The target is the toxin ParE from Escherichia coli.

Target sequence: MTAYILTAEAEADLRGIIRYTRREWGAAQVRRYIAKLEQGIARLAAGEGPFKDMSELFPALRMARCEHHYVFCLPRAGEPALVVAILHERMDLMTRLADRLKG

Starting minibinder sequence: AIEARASGRGGARSYAAAVRDLVAELIREEDEPDPEDVATVLPFSTGPSPRLFEVLRRISAAQYRAILRRFRPDISEEIRRAVEEFFRANQ

The two are predicted to dock like this:
């Protein structure tokens, strides 16, 4: 059973991260950073390590920092946790996240 | 909303599939594949796929073996067998 999956929006975030990292720091840094992100997301999805309760923004939403990014996930009973955003620490997190949480 | 996107139809997928596809996209855009990018794709390939084979067509068996030796990527046995069969049949 997969511990988590990415929304299309979170995958688009990852695309930007990969392309920016590749351009600025090269392929070796992409490989290292992707591995670190995977570990951080997996820990967040499992509820391991420190994370911030973001329930006031959206029920059950969690946030954790991994390297230079904040990862947001929505745990789900009996289903993989849903990664909804992977946002650089300097972004306007609330504006970006609010757009994604609109139904 | 978020729950509809979580249905798995129309967008949601694994980190591994996303990384494989996104890095394969970089490889496709380059005149010559960067060995580091190939070393990234291999551990994030969870099964034989068209995207993996697109990447493999860009390198030789010798380059593949050099990548394994240099980077020691963590490759599942399923993927290792599929890659070896690809090079046996196609190069």
């Amino acid at each position: 059973m997969t511990a988590y999956i990415l929304t299309a929006e979170a995958e688009a975030d990852l695309r930007g991260i990969i392309r920016y990292t590749r351009r600025e720091w090269g392929a070796a840094q992409v490989r290292r950073y992707i591995a670190k992100l995977e570990q951080g997301i997996a820990r967040l999805a499992a509820g391991e390590g420190p994370f911030k309760d973001m329930s006031e923004l959206f029920p059950a939403l969690r946030m954790a920092r991994c390297e230079h990014h904040y990862v947001f996930c929505l745990p789900r009973a009996g289903e993989p946790a849903l990664v909804v955003a992977i946002l650089h620490e300097r972004m306007d997190l609330m504006t970006r996240l609010a757009d994604r949480l609109k139904g | 909303a978020i729950e509809a996107r979580a249905s798995g139809r129309g967008g949601a997928r694994s980190y591994a599939a996303a990384v494989r596809d996104l890095v394969a996209e970089l490889i496709r855009e380059e005149d010559e594949p960067d060995p580091e990018d190939v070393a990234t794709v291999l551990p994030f390939s969870t099964g034989p796929s068209p995207r993996l084979f697109e990447v493999l067509r860009r390198i030789s068996a010798a380059q593949y073996r050099a990548i394994l030796r240099r980077f020691r990527p963590d490759i599942s046995e399923e993927i290792r067998r599929a890659v070896e069969e690809f090079f046996r049949a196609n190069q």

All structures and outcomes described here are computed predictions, and none has been checked by experiment.

Round 1 makes the swaps A6E/Y15W in the starting binder, the first baseline. Binder A6, in helix 1, touches target L82 and hydrogen-bonds through its backbone to target R76. Binder Y15, in helix 2, lies among target Y4, L6, L14, I34, E38 and I41 and hydrogen-bonds to the I34 backbone. Against the baseline, the variant loses heavily on predicted affinity. E6 has no lasting target contact, and W15 occupies the same pocket without the hydrogen bond, while binder F44 leaves target I34. Either the new charge or the larger ring could be responsible.

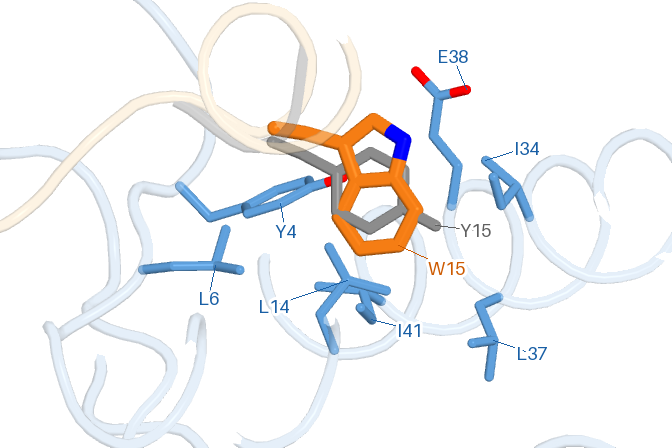
Y15W, with the old side chain in gray, the new one in orange, and target Y4, L6, L14, I34, L37, E38 and I41 in blue. The close-ups each come from a single predicted structure, whose polar contacts are dashed; the text counts only contacts that most of the models share.

Round 2 tries A1M at the binder's N-terminus, where alanine only grazes target G103. In the presence of A1M, predicted binding appears unaffected, and the baseline stays. Methionine rests against G103, but a terminal glycine probably offers it little surface to bury.

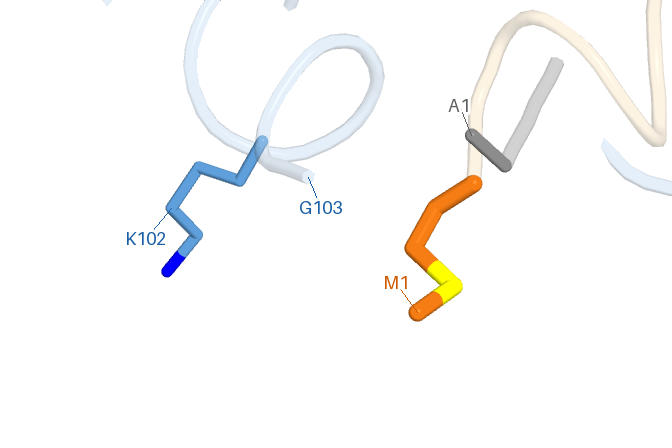
A1M beside target K102 and G103.

Round 3 tries A12L, at a binder loop residue that lies against target I5. Here A12L sharply lowers predicted binding. The complex cannot be modelled reliably, so there are no new contacts to interpret. The loop may run too close to the target strand to admit leucine.

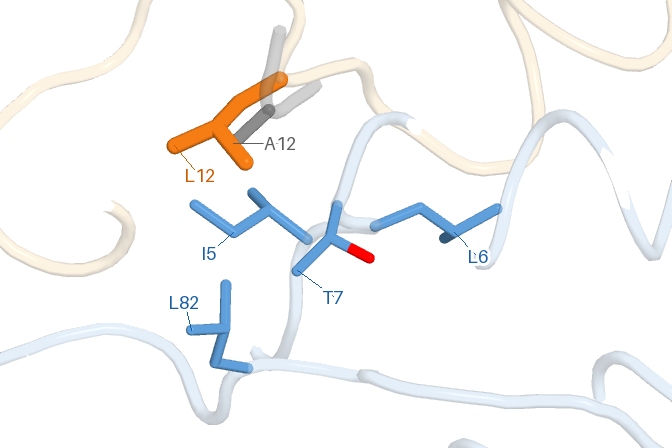
A12L with target I5, L6, T7 and L82.

Round 4 tries Y15F, removing the hydroxyl from the binder tyrosine that sits in the largely hydrophobic pocket and bonds to the backbone of target I34. In the Y15F variant, the modelled interaction is greatly weakened. Phenylalanine keeps most of the pocket contacts but loses the hydrogen bond and its touch on target L6. In this baseline, the hydroxyl plausibly helps seat the ring.

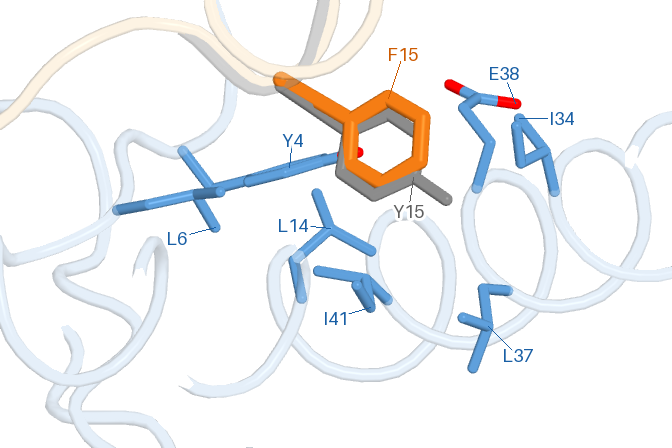
Y15F among target Y4, L6, L14, I34, L37, E38 and I41.

Round 5 tries F71Q in binder helix 5, where phenylalanine just brushes target R31. The F71Q variant shows much poorer predicted binding. No dependable bound arrangement emerges. So slight a contact does not explain the loss, though the ring may support the binder's own fold.

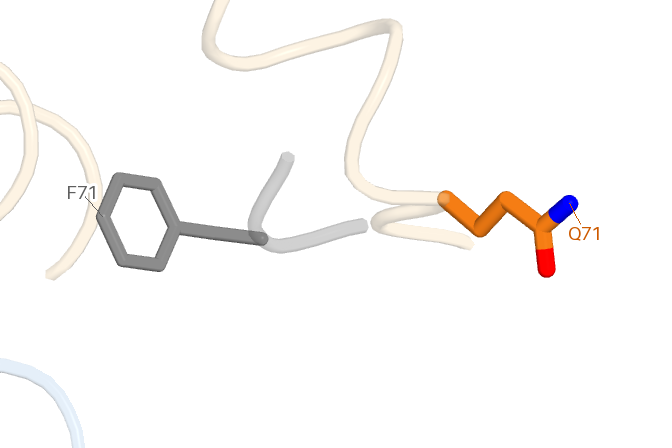
F71Q, with the old binder overlaid on the new pose and no target residue near enough to draw.

Round 6 tries V19Y in binder helix 2, where valine contacts target I34. Against the baseline, V19Y loses by a wide margin on computed affinity. Tyrosine reaches target I18 as well as I34, but binder L22 loses target L14, and binder D34 loses its salt bridge to target R22. The bulky ring probably shifts the surrounding interface.

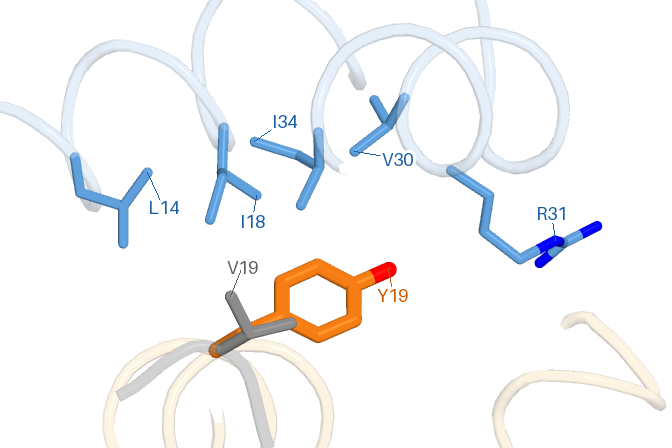
V19Y with target L14, I18, V30, R31 and I34.

Round 7 tries E3F in binder helix 1, where glutamate makes marginal contact with target F58. In the presence of E3F, predicted binding appears greatly diminished. The binder cannot be placed with confidence, and the contacts offer no explanation.

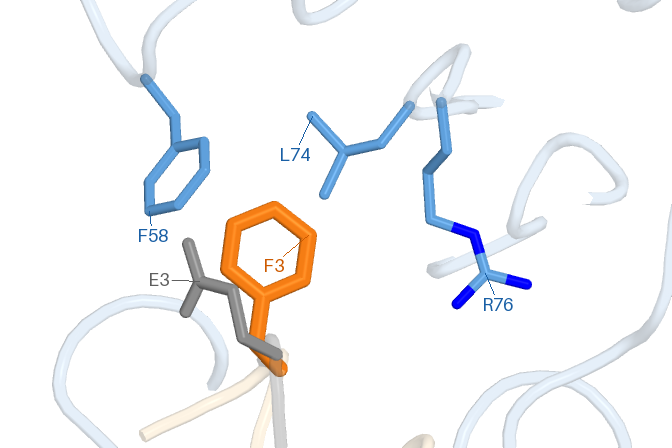
E3F near target F58, L74 and R76.

Round 8 tries R13S/L26G. Binder R13, in a loop, pairs its backbone with that of target L6 and forms a salt bridge with target E11. Binder L26, in helix 2, leans on target R19 and R22. Here the pair lowers predicted binding severely, and no reliable complex results. Serine cannot keep the salt bridge, and glycine both removes a side chain and tends to loosen helices, so either swap could be the cause.

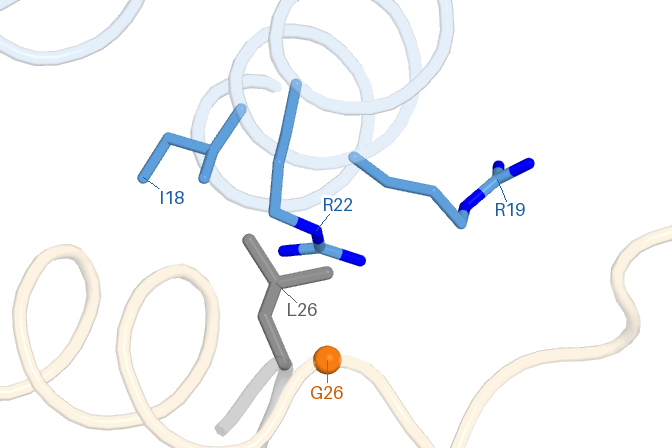
L26G with target I18, R19 and R22.

Round 9 tries L22A in binder helix 2, where leucine meets target L14, R15 and I18. In the L22A variant, the predicted interaction is strengthened, and this becomes the baseline. Alanine still touches R15 and I18, while binder Y15 gains contact with target L37 and binder D37 settles against target R22. A smaller side chain may let the helix sit more comfortably on the target.

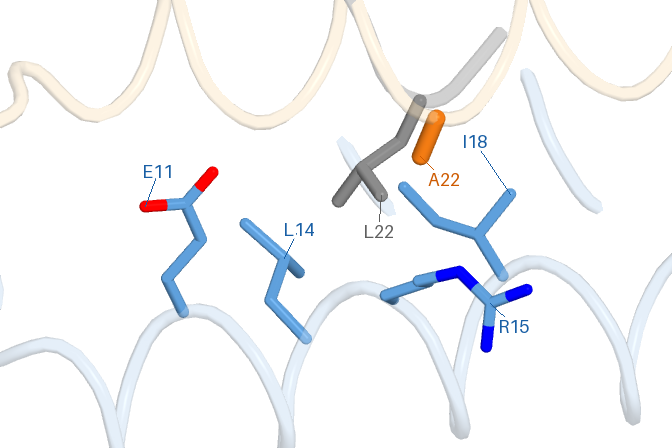
L22A with target E11, L14, R15 and I18.

Round 10 tries A22Y/D37I. Binder A22 touches target R15 and I18, and binder D37, in helix 3, forms a salt bridge with target R22. The variant shows far poorer computed binding. Y22 adds a hydrogen bond to target R19, but binder E25 and L26 lose their hold on that arginine. I37 trades the salt bridge for contact with target A27 and V30. Crowding and lost charge pairing are both plausible causes.

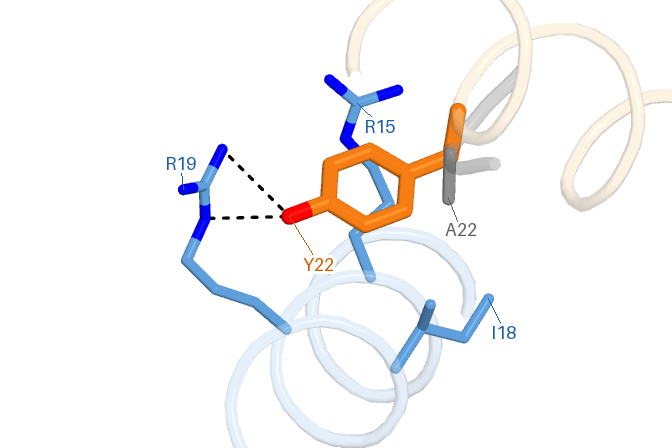
A22Y with target R15, I18 and R19.

Round 11 tries A1M/F44Y. Binder A1 touches target G103, and binder F44, in helix 3, rests on target I34. Against the baseline, the variant wins slightly on predicted affinity, and both swaps are carried forward. M1 stays on G103, while Y44 keeps I34 and adds a hydrogen bond to target E38. Since A1M alone made no difference earlier, the new hydroxyl is the likelier contributor, although F44Y is not tested separately.

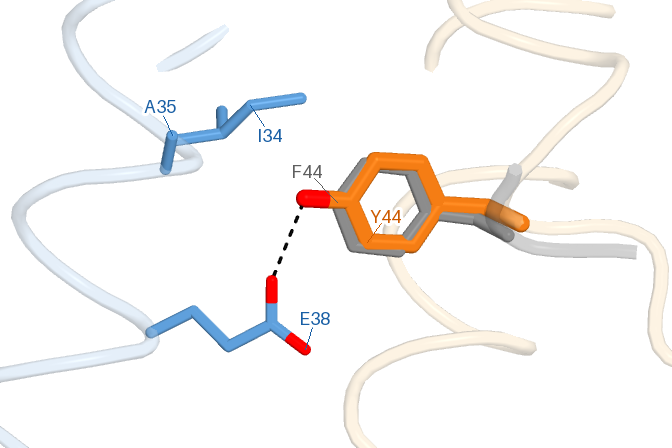
F44Y with target I34, A35 and E38.

Round 12 tries F71D, at the binder phenylalanine that now lies against target R31. In the presence of F71D, modelled binding appears diminished. Aspartate makes no persistent target contact, despite the arginine's opposite charge. As with glutamine, a polar replacement may remove hydrophobic support from the binder's fold.

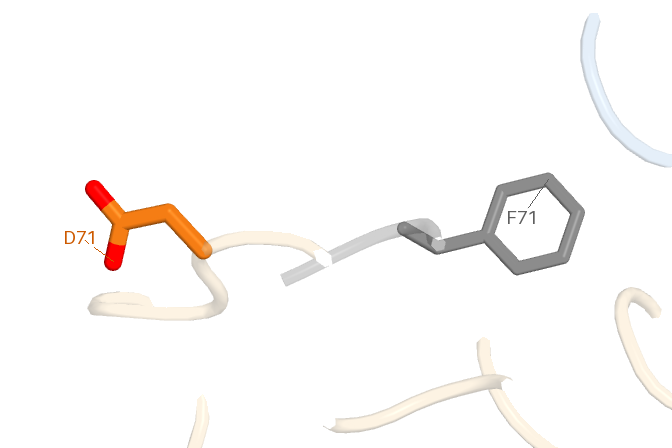
F71D, with the old binder superimposed on the new pose and no target residue within drawing range.

Round 13 tries I2L in binder helix 1, where isoleucine contacts target F58 and L101. Here I2L keeps predicted binding steady and is not adopted. Leucine touches target G103 instead, and binder R5 loses its salt bridge to target E9, while the backbone of binder G8 bonds to target R76. This end of the binder seems able to rearrange at little cost.

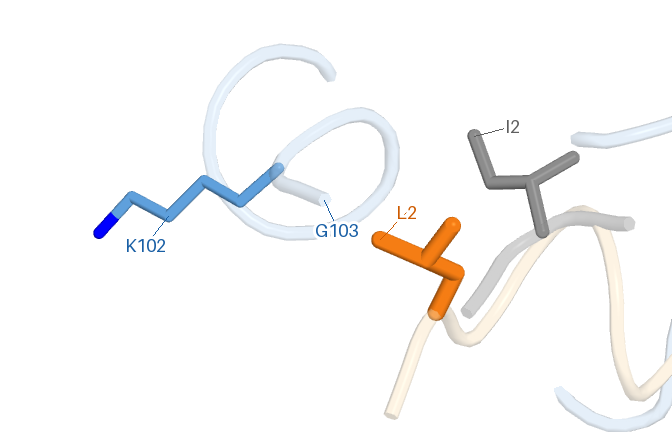
I2L near target K102 and G103, with the old binder overlaid on the new pose.

Round 14 tries M1E/Y15F. Binder M1 touches target G103, and binder Y15 fills its pocket, bonded to the backbone of target I34. In this variant, the predicted interaction is preserved, and the baseline stays. E1 hardly reaches G103. F15 again loses the hydrogen bond and target L6, but this time contacts target L37. The contrast with round 4 suggests that the hydroxyl's value depends on context. The swaps already adopted may cushion its loss, or M1E may offset it.

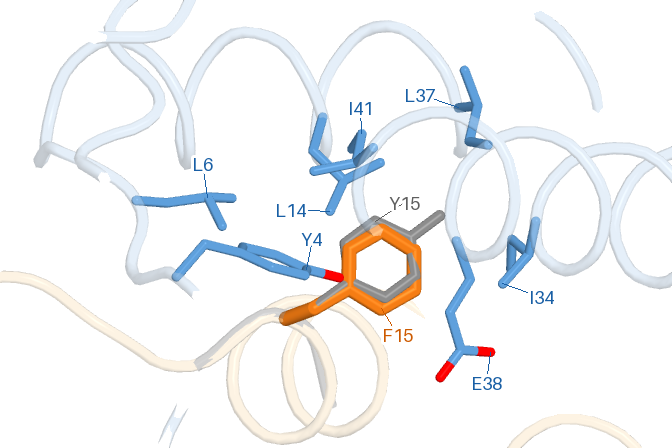
Y15F surrounded by target Y4, L6, L14, I34, L37, E38 and I41.

Round 15 tries D37Y, at the binder aspartate that pairs with target R22. The D37Y variant probably shows poorer predicted binding. Tyrosine hydrogen-bonds to R22 and touches target A27, but the salt bridge is gone, as is the one between binder R13 and target E11. Together with round 10, this hints that the position prefers a negative charge.

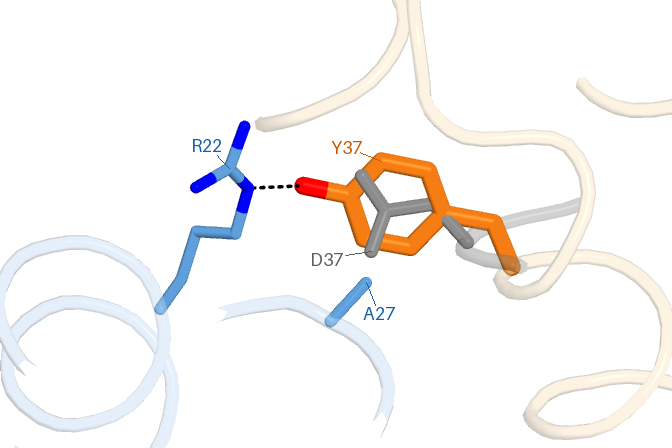
D37Y with target R22 and A27.

Round 16 tries E29Q in binder helix 2, where glutamate forms a salt bridge with target R19. Against the baseline, E29Q ties on computed affinity and is not kept. Glutamine holds no stable target contact. The bridge may be dispensable because binder E25 also pairs with R19.

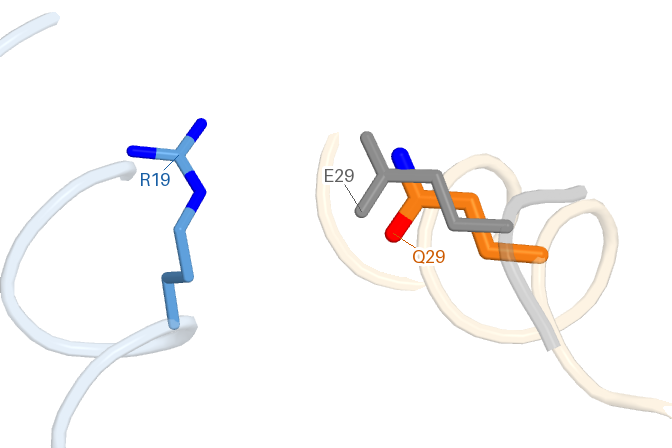
E29Q beside target R19.

Round 17 tries A18H in binder helix 2, where alanine sits against target E11. In the presence of A18H, predicted binding appears diminished, though with some doubt. Histidine touches target L6 as well as E11, but binder A12 leaves target I5, and binder R13 loses its backbone bond to L6. The larger side chain may pry the loop from the target strand.

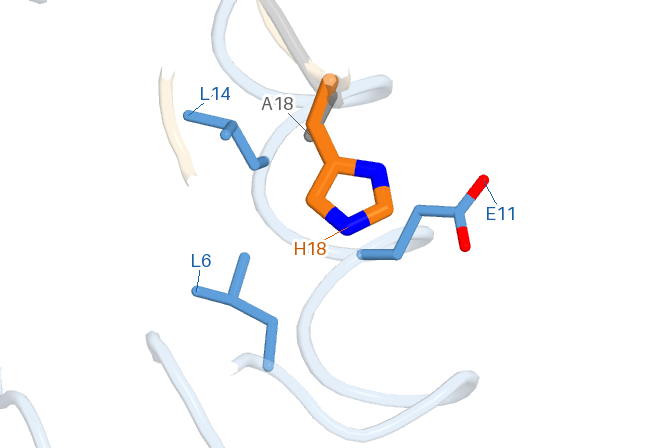
A18H with target L6, E11 and L14.

Round 18 tries P43Q in binder helix 3, where proline has no consistent target contact. Here P43Q raises predicted binding and joins the baseline. Glutamine hydrogen-bonds to target R31, and binder V19 gains contact with target I18. The new bond probably helps, and removing proline may also steady the helix next to binder Y44.

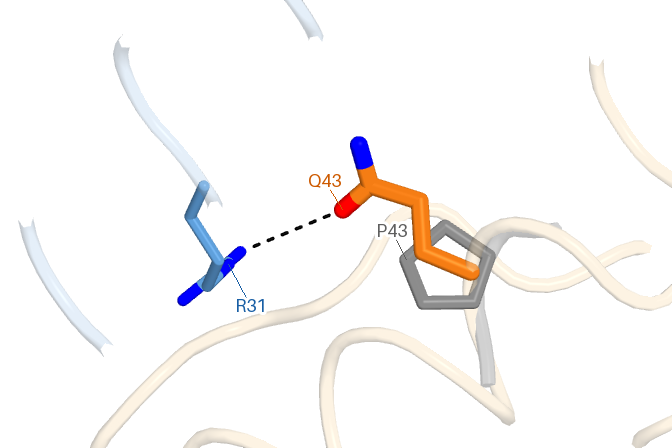
P43Q beside target R31.

The best design overall carries A1M/L22A/P43Q/F44Y. It is predicted to bind far better than the start, through a confidently modelled interface.

Final sequence: MIEARASGRGGARSYAAAVRDAVAELIREEDEPDPEDVATVLQYSTGPSPRLFEVLRRISAAQYRAILRRFRPDISEEIRRAVEEFFRANQ

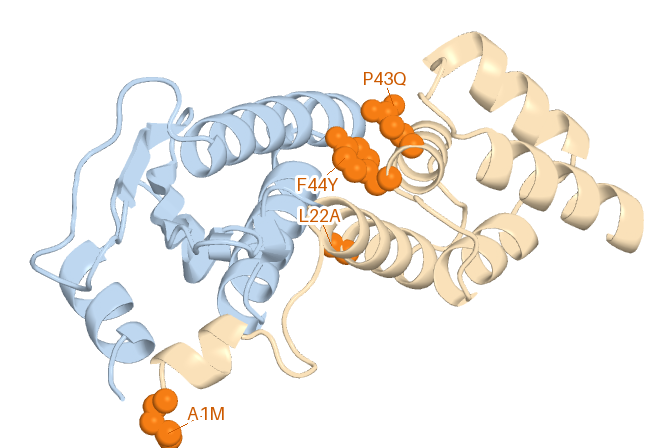
The whole final complex, with the target in pale blue, the binder in pale orange and side chains that differ from the start as orange spheres.

Against ParE, the predictions favor an aromatic ring at binder position 15, in the pocket lined by target Y4, L6, L14, L37 and I41. Tyrosine is the safest choice, as phenylalanine is tolerated in only one setting. Nearby, they favor compact side chains, with alanine at binder positions 12, 22 and probably 18, and valine at 19. These presumably let helix 2 sit close while binder R13 keeps its backbone pairing with target L6. Extra bulk here is best avoided, even when it adds contacts.

Along binder helix 3, the predictions favor polar partners for the target's charges: Q43 for target R31, probably D37 for target R22, and more tentatively Y44 for target E38. Binder positions 1, 2 and 29 tolerate the swaps tried. Binder E3 and F71 are best retained despite their sparse contacts, since phenylalanine at the former and polar residues at the latter reduce predicted binding.